Nanobody designs against a DUF3788 domain-containing protein

A loop tryptophan, separated from a second tryptophan by two asparagines, was the most distinctive residue of the site examined here. The target was a DUF3788 domain-containing protein from Bacillota, and the sequence used may represent a single domain of it. Beside the loop lay strands bearing a mixture of aromatic, polar and charged side chains.

Target sequence: MQEVFPTNQELNEMLGTEKYNVWVGICNLVENLYEMDILRKNTSWNNWKYEHKYRRGGKTLCTLYAKDNCFCIQIIFGKDERAKFENEQHTYSDEIQSIYNNSTTYHDGKWMYFEPVNSLLEDIQKLLHIKRLPNKK

Starting nanobody: EVQLVESGGGLVQPGGSLRLSCTASGMDGIVERAGWYRQAPGNQRELAATIDYDDDTYYADSVKGRFTISRDKNTVYLQMNSLKPEDTAVYYCHLALWYLGAGVEDYWGQGTQVTVSS

Modelled complex:
Amino acid sequence: MQEVFPTNQELNEMLGTEKYNVWVGICNLVENLYEMDILRKNTSWNNWKYEHKYRRGGKTLCTLYAKDNCFCIQIIFGKDERAKFENEQHTYSDEIQSIYNNSTTYHDGKWMYFEPVNSLLEDIQKLLHIKRLPNKK
Amino acid sequence: EVQLVESGGGLVQPGGSLRLSCTASGMDGIVERAGWYRQAPGNQRELAATIDYDDDTYYADSVKGRFTISRDKNTVYLQMNSLKPEDTAVYYCHLALWYLGAGVEDYWGQGTQVTVSS
């Protein structure tokens, strides 16, 4: 049997309550603003056990990765999205600006990863808005 | 410690096939992508193929349609078909791992020689 994505209780136990609340905050933010498919799998590739991806129409909005006591969010900016961010970069927190400037750019985009905290949720919403306009009331 | 062990290189005639393997161990970051690079004598190391965490693949134009990258667990494969003398090079396995607080780190295997000669 394939390993199943954890229940909410199991995820809470894995991450701890503080980090789990941030995870739920991000999921609520995305699901309240966007109508996306949710793709969940076990990533057998490395120690980051669980992947929770928001994707629609062949385009990924963001991905959450979880392991014991830790999770991160991945957001990938293509060329046009990087231009939009750079034009408004000064409106983001210093932390987001640092993450962007230190992230690696590949042929298929700039791959940003970071550990979210509650104080970054507004910036995360703005980052997602660069990738896709909200389409949910 | 991250370690990459390549195997599967060798001598083959033009038109032949080889399958390279790269087994990774000690990974403690998010594997962002894996790939195969190659370096012929006197040239810079160049990308041949990559596979990312989502299993999306990318191929250099010079190998597209002839090479196939794949993975199974912590092993990355490069199936090389219709080999040409110009494919002769040392092939290096590559991993890019992302670490919380440190960013992306690149890891390289020792290289495996592929020689295509009649």

Every structure and every effect on binding was predicted by computer, and none was measured. Numbering ran sequentially along each chain, without an antibody scheme. Each mutant was built from, and compared with, the best design so far, called the baseline. The first baseline was the starting nanobody, which could not be placed reliably on the target.

1. I30->D/Y53->L/L100->Y/V104->A was computed to be unfavorable. The changes touched all three of the binder's CDR loops and included a carboxylate in place of a hydrophobic CDR1 side chain. Neither design had a dependable placement, so contacts could not explain the result. The starting sequence remained the baseline.

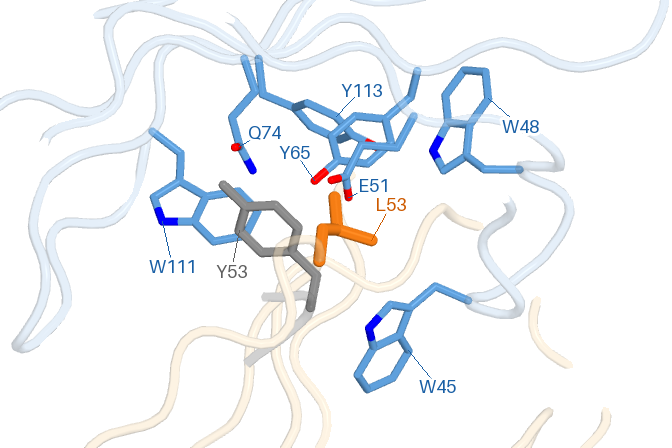
Binder change Y53->L near target W45, E51 and Y65, with the old side chain in gray, the new one in orange and target residues in blue. The close-ups each come from a single predicted structure, whose polar contacts are dashed; only those that persist from model to model count as bonds in the text.

2. With E32->D/D52->S/A102->R/E105->L, the modelled interaction got stronger, and a defined complex emerged. In CDR1, binder D32 hydrogen-bonded to target Y106 and Y113 and lay against both rings and target W111. In CDR2, binder S52 also rested on W111. A short carboxylate suits tyrosine hydroxyls, and serine may have been easier than aspartate to bury beside an indole. Binder R102 and L105, in CDR3, made no lasting contact. No single change could be credited, and all four entered the baseline.

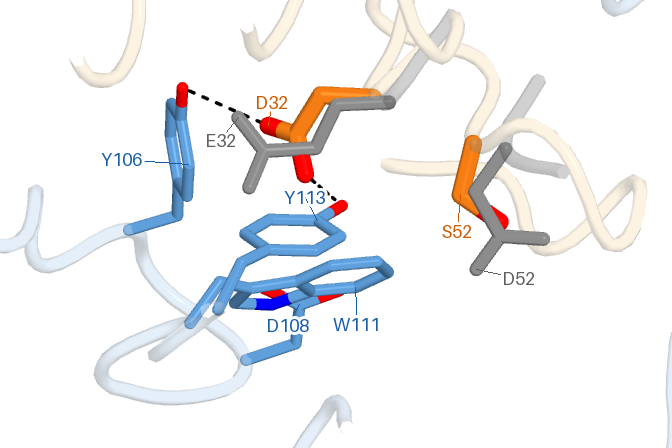
Binder changes E32->D/D52->S with target Y106, D108, W111 and Y113.

3. D28->S/G29->L, in CDR1, was expected to hurt severely. In the baseline, binder D28 grazed target N47 and K67, while binder G29 skimmed target N46, N47 and W48. The mutant had no reliable placement and was dropped. Leucine may have crowded the target loop, although its effect could not be separated here from the loss of the charge.

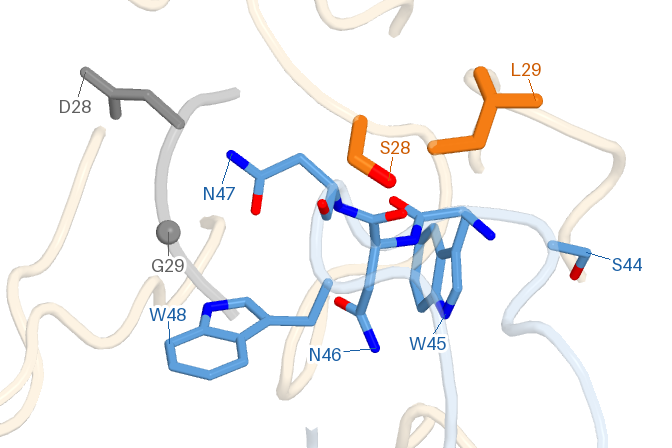
Binder changes D28->S/G29->L laid onto the baseline pose, beside the target loop from S44 to W48.

4. D28->N/R33->Y/S52->A/Y58->W made the modelled interaction much weaker. Besides the light contacts of binder D28, the changes affected CDR1 residue R33, which had formed a salt bridge with target D108 and leaned on target Y106 and W111. In CDR2, binder S52 had met target W111, and binder Y58 target H107. No trustworthy complex remained to show which change mattered, and the baseline stood.

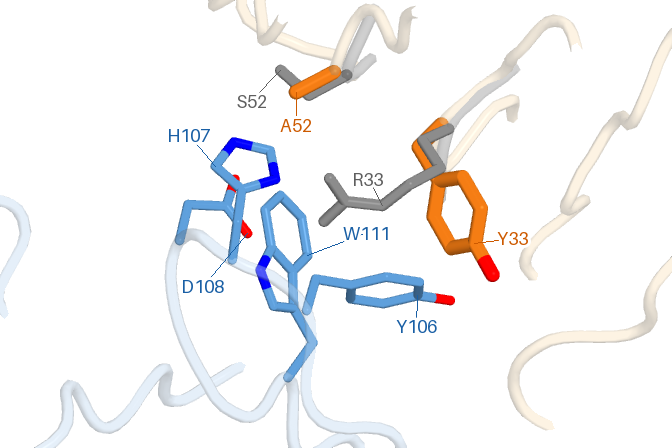
Binder changes R33->Y/S52->A superimposed on the baseline pose, with target Y106, H107, D108 and W111.

5. D28->S alone was computed to be unfavorable and was not kept. Although binder D28 had only brushed target N47 and K67, the placement became uncertain without it, perhaps because attraction to the lysine was lost. The penalty was smaller than in mutant 3, suggesting that G29->L had done additional harm there.

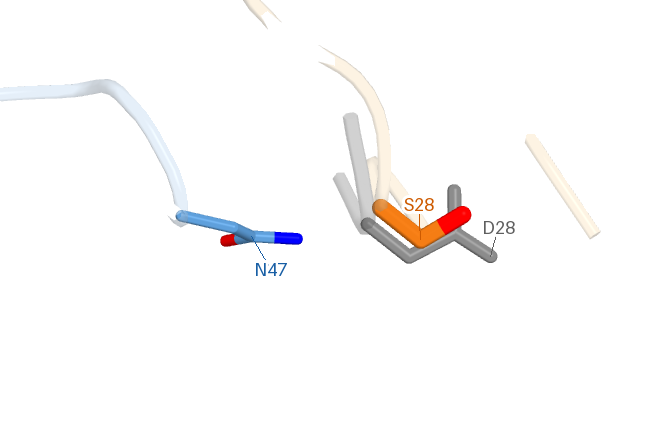
Binder change D28->S next to target N47.

6. V31->L left the modelled interaction about the same. This CDR1 valine had sat against target W45 and N46, whereas leucine touched only W45. Either aliphatic side chain apparently gave the indole an adequate nonpolar partner. Valine stayed in the baseline.

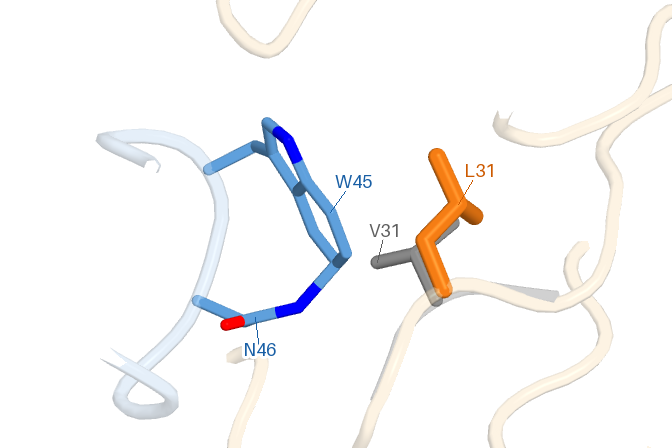
Binder change V31->L with target W45 and N46.

7. G29->A/V31->Y/R33->L/Y58->W was computed to be strongly unfavorable. It enlarged binder G29 and V31, which faced the target's tryptophan loop, and binder Y58, which faced target H107. It also removed the charge that paired binder R33 with target D108. Crowding was a plausible cause, but the mutant could not be positioned well enough to tell, and it was set aside.

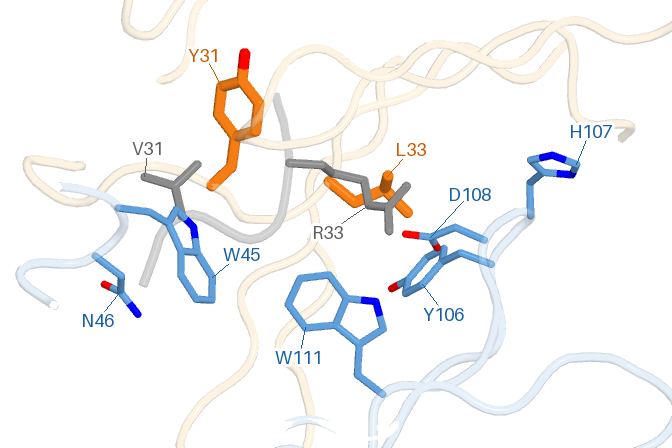
Binder changes V31->Y/R33->L with target W45, N46, Y106 and D108.

8. Y99->H, in CDR3, was expected to help greatly. Neither side chain was in steady contact with the target, so the effect appeared indirect. Binder D28 gained a hydrogen bond to target N47 and a salt bridge with target K67, and binder L100 settled against target W48. A close approach of like charges, binder D54 and target E51, disappeared, though binder D32 also lost its packing against target Y106 and W111. The smaller ring may have allowed the loops to seat differently. H99 joined the baseline.

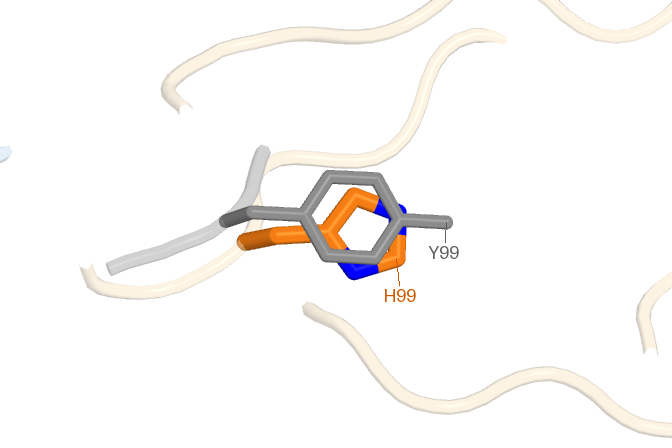
Binder change Y99->H, with no target residue near enough to be drawn.

9. M27->S was computed to be roughly neutral. The CDR1 methionine had made only glancing contact with target W45 and N47. With serine, the position formed a backbone hydrogen bond to N47, while binder L100 lost contact with target W48. These differences may have offset each other, or the side chain may simply have mattered little. M27 was retained.

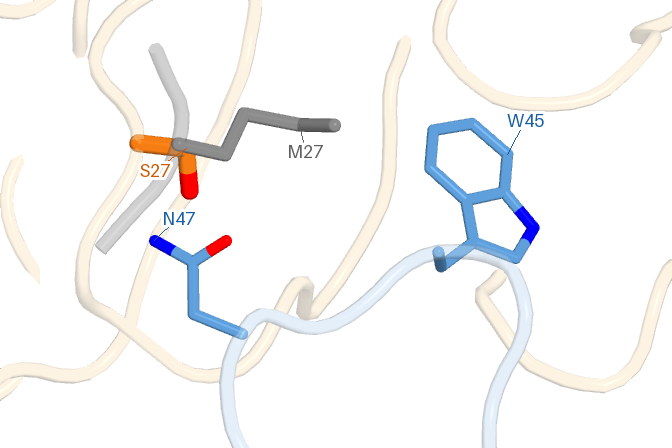
Binder change M27->S beside target W45 and N47.

10. After A34->M, in CDR1, the modelled interaction got stronger. Alanine had touched target W45, yet methionine had no consistent target contact. Instead, binder framework residues K73 and N74 came against W45, and binder D54 against target W111. Binder R71 left W45, binder Y53 left target T43, and binder D28 lost its hydrogen bond to target N47. The larger side chain probably acted by adjusting how the binder sat, and it was carried forward.

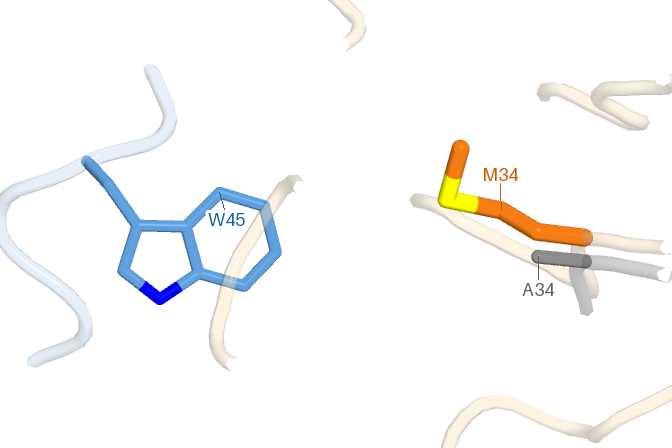
Binder change A34->M with target W45.

11. G29->T was expected to hurt badly. In the baseline, this CDR1 glycine made a backbone hydrogen bond to target N46, and with threonine no dependable complex formed. Glycine permits close approach and backbone angles that other residues disfavor. A need for either property would also fit the leucine and alanine in mutants 3 and 7, although those carried other changes. G29 stayed.

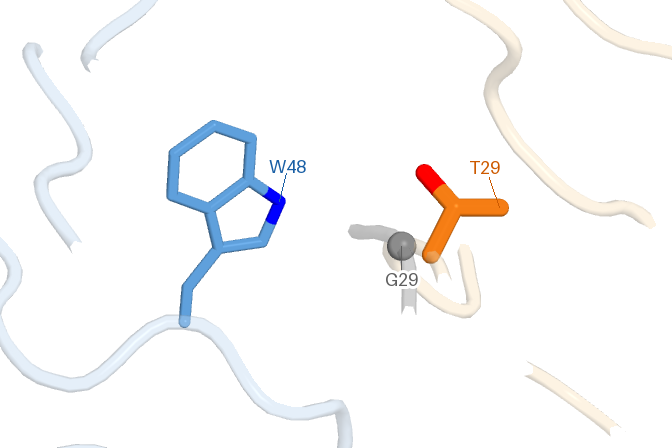
Binder change G29->T near target W48.

12. T50->S/D54->E, in CDR2, was computed to be favorable. Binder D54 had paired with target K53 and rested on target W111. Glutamate kept both contacts and added a salt bridge with target R55 and a hydrogen bond to target T60. Binder position 50 lost its faint contact with target H107. Elsewhere, binder D32 gained a hydrogen bond and packing with target Y106, and binder D56 met target D108. Glutamate's longer reach offered a plausible explanation, but it was not tested alone. Both changes entered the baseline.

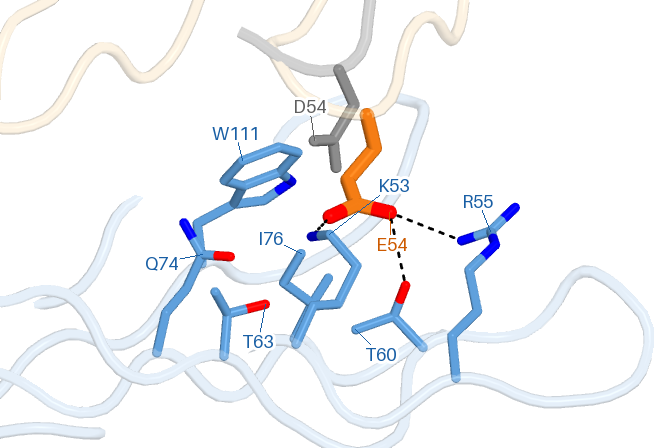
Binder change D54->E with target K53, R55, T60 and W111.

13. With I30->S/Y53->F/L100->G/V104->W, the modelled interaction got far weaker. Binder I30 had nestled among target W48, Y65, C72 and Y113. Binder Y53 had lain against target W45, E51 and Y65, hydrogen-bonding to E51. In CDR3, L100 had covered target C70 and E115, and V104 had just reached target Y106 and Y113. Lost hydrophobic surface, the missing hydroxyl or the added tryptophan bulk could each have contributed. The mutant lacked a reliable placement and was discarded.

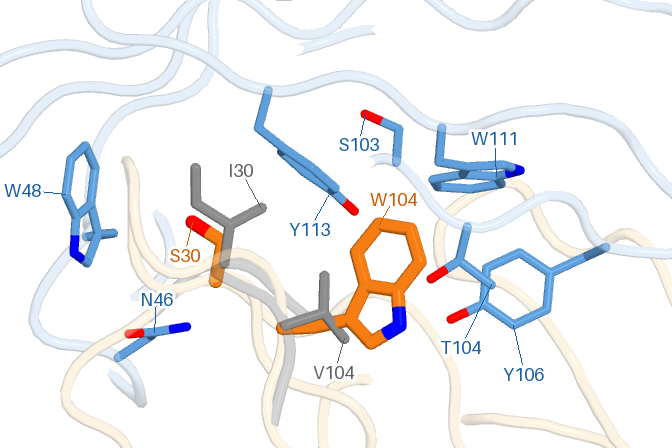
Binder changes I30->S/V104->W laid onto the baseline pose, with target W48, Y106, W111 and Y113.

14. R33->I was expected to make little difference. Isoleucine kept this CDR1 position against target Y106 but gave up the salt bridge with target D108. Binder E54, A96 and L100 gained contacts with target I76, Y106 and W48, respectively, while binder I30 parted from target C72 and binder Y53 from target E51. The salt bridge thus seemed dispensable, possibly because new packing compensated. The baseline kept R33.

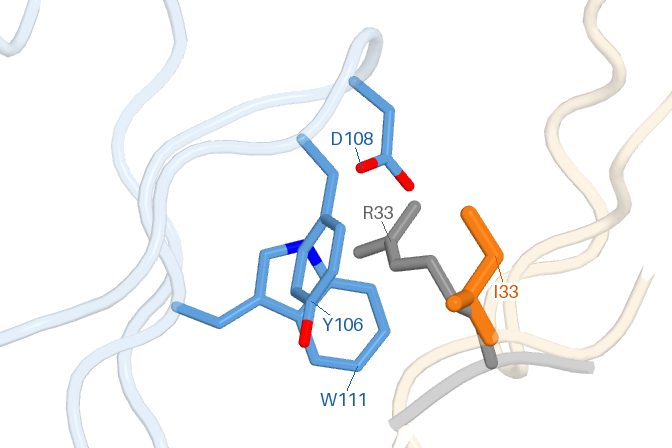
Binder change R33->I with target Y106, D108 and W111.

15. D32->F/R33->H was computed to be highly unfavorable. Binder F32 lay against target Y106, W111 and Y113 but could not make aspartate's hydrogen bonds to the tyrosines. Binder H33 touched Y106 and W111, with a hydrogen bond to target D108 replacing the salt bridge. Farther along CDR1, binder M27 lost its backbone hydrogen bond with target N47. Binder D28 gained a hydrogen bond to N47 but lost its packing there and its salt bridge with target K67. Added packing apparently could not make up for the disturbed polar contacts, and neither change was kept.

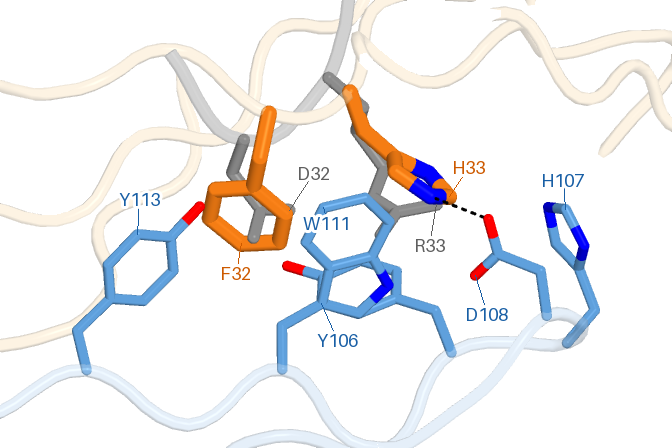
Binder changes D32->F/R33->H with target Y106, D108, W111 and Y113.

16. G29->S/D32->E/S52->T/L100->D was expected to hurt greatly. It replaced the binder glycine bonded to target N46, lengthened the acid held by target Y106 and Y113, and branched the serine that hydrogen-bonded to target D108 beside W111. It also put a carboxylate where binder L100 had met target C70 and E115, inviting repulsion from the glutamate. With no credible placement, the causes could not be separated, though mutant 11 made the glycine a suspect. The baseline was unchanged.

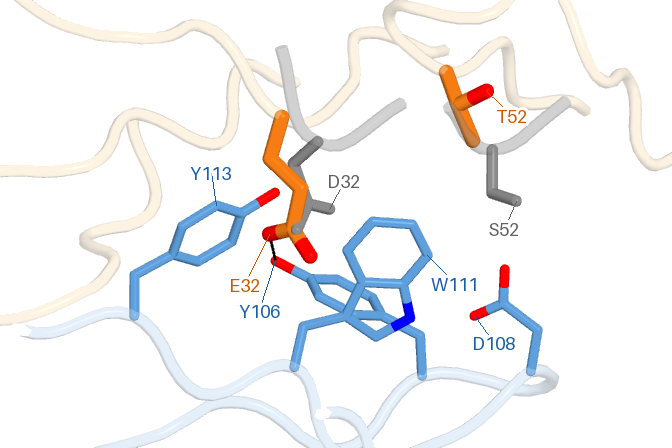
Binder changes D32->E/S52->T with target Y106, D108, W111 and Y113.

The best design overall was mutant 12, which carried E32->D/A34->M/T50->S/D52->S/D54->E/Y99->H/A102->R/E105->L relative to the start. Its modelled interaction was far stronger than that of the starting nanobody, and its interface was predicted with confidence.

Final nanobody: EVQLVESGGGLVQPGGSLRLSCTASGMDGIVDRMGWYRQAPGNQRELAASISYEDDTYYADSVKGRFTISRDKNTVYLQMNSLKPEDTAVYYCHLALWHLGRGVLDYWGQGTQVTVSS

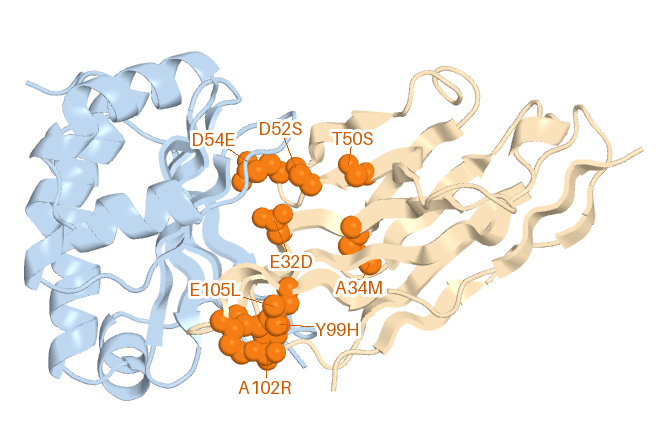
The whole final complex, with the target in pale blue, the binder in pale orange and side chains that differ from the start as orange spheres.

The predictions favored a binder whose CDR1 fitted closely along the target's tryptophan loop and neighboring tyrosines. That meant an acid at binder position 28 for target K67, glycine at 29, and an aliphatic side chain at 31 for target W45. Binder I30 in its largely aromatic pocket and D32 between target Y106 and Y113 also appeared important, although neither was varied alone. Binder position 27 tolerated serine, and position 33 isoleucine.

In CDR2, the favored design had a small polar S52 beside target D108 and W111, Y53 bonded to target E51, Y58 on target H107, and a long acid at 54 reaching target K53 and R55. In CDR3, W98 supplied hydrophobic cover for target W48, C72 and Y113, as L100 did for target C70 and E115. These preferences rested on modelled contacts or grouped changes, whereas binder M34 and H99 each improved the predicted interaction alone, without steady target contact. The predictions argued against adding a side chain at binder position 29 or removing the charge at 28, and against combinations that replaced D32 or stripped the hydrophobic side chains from positions 30 and 100.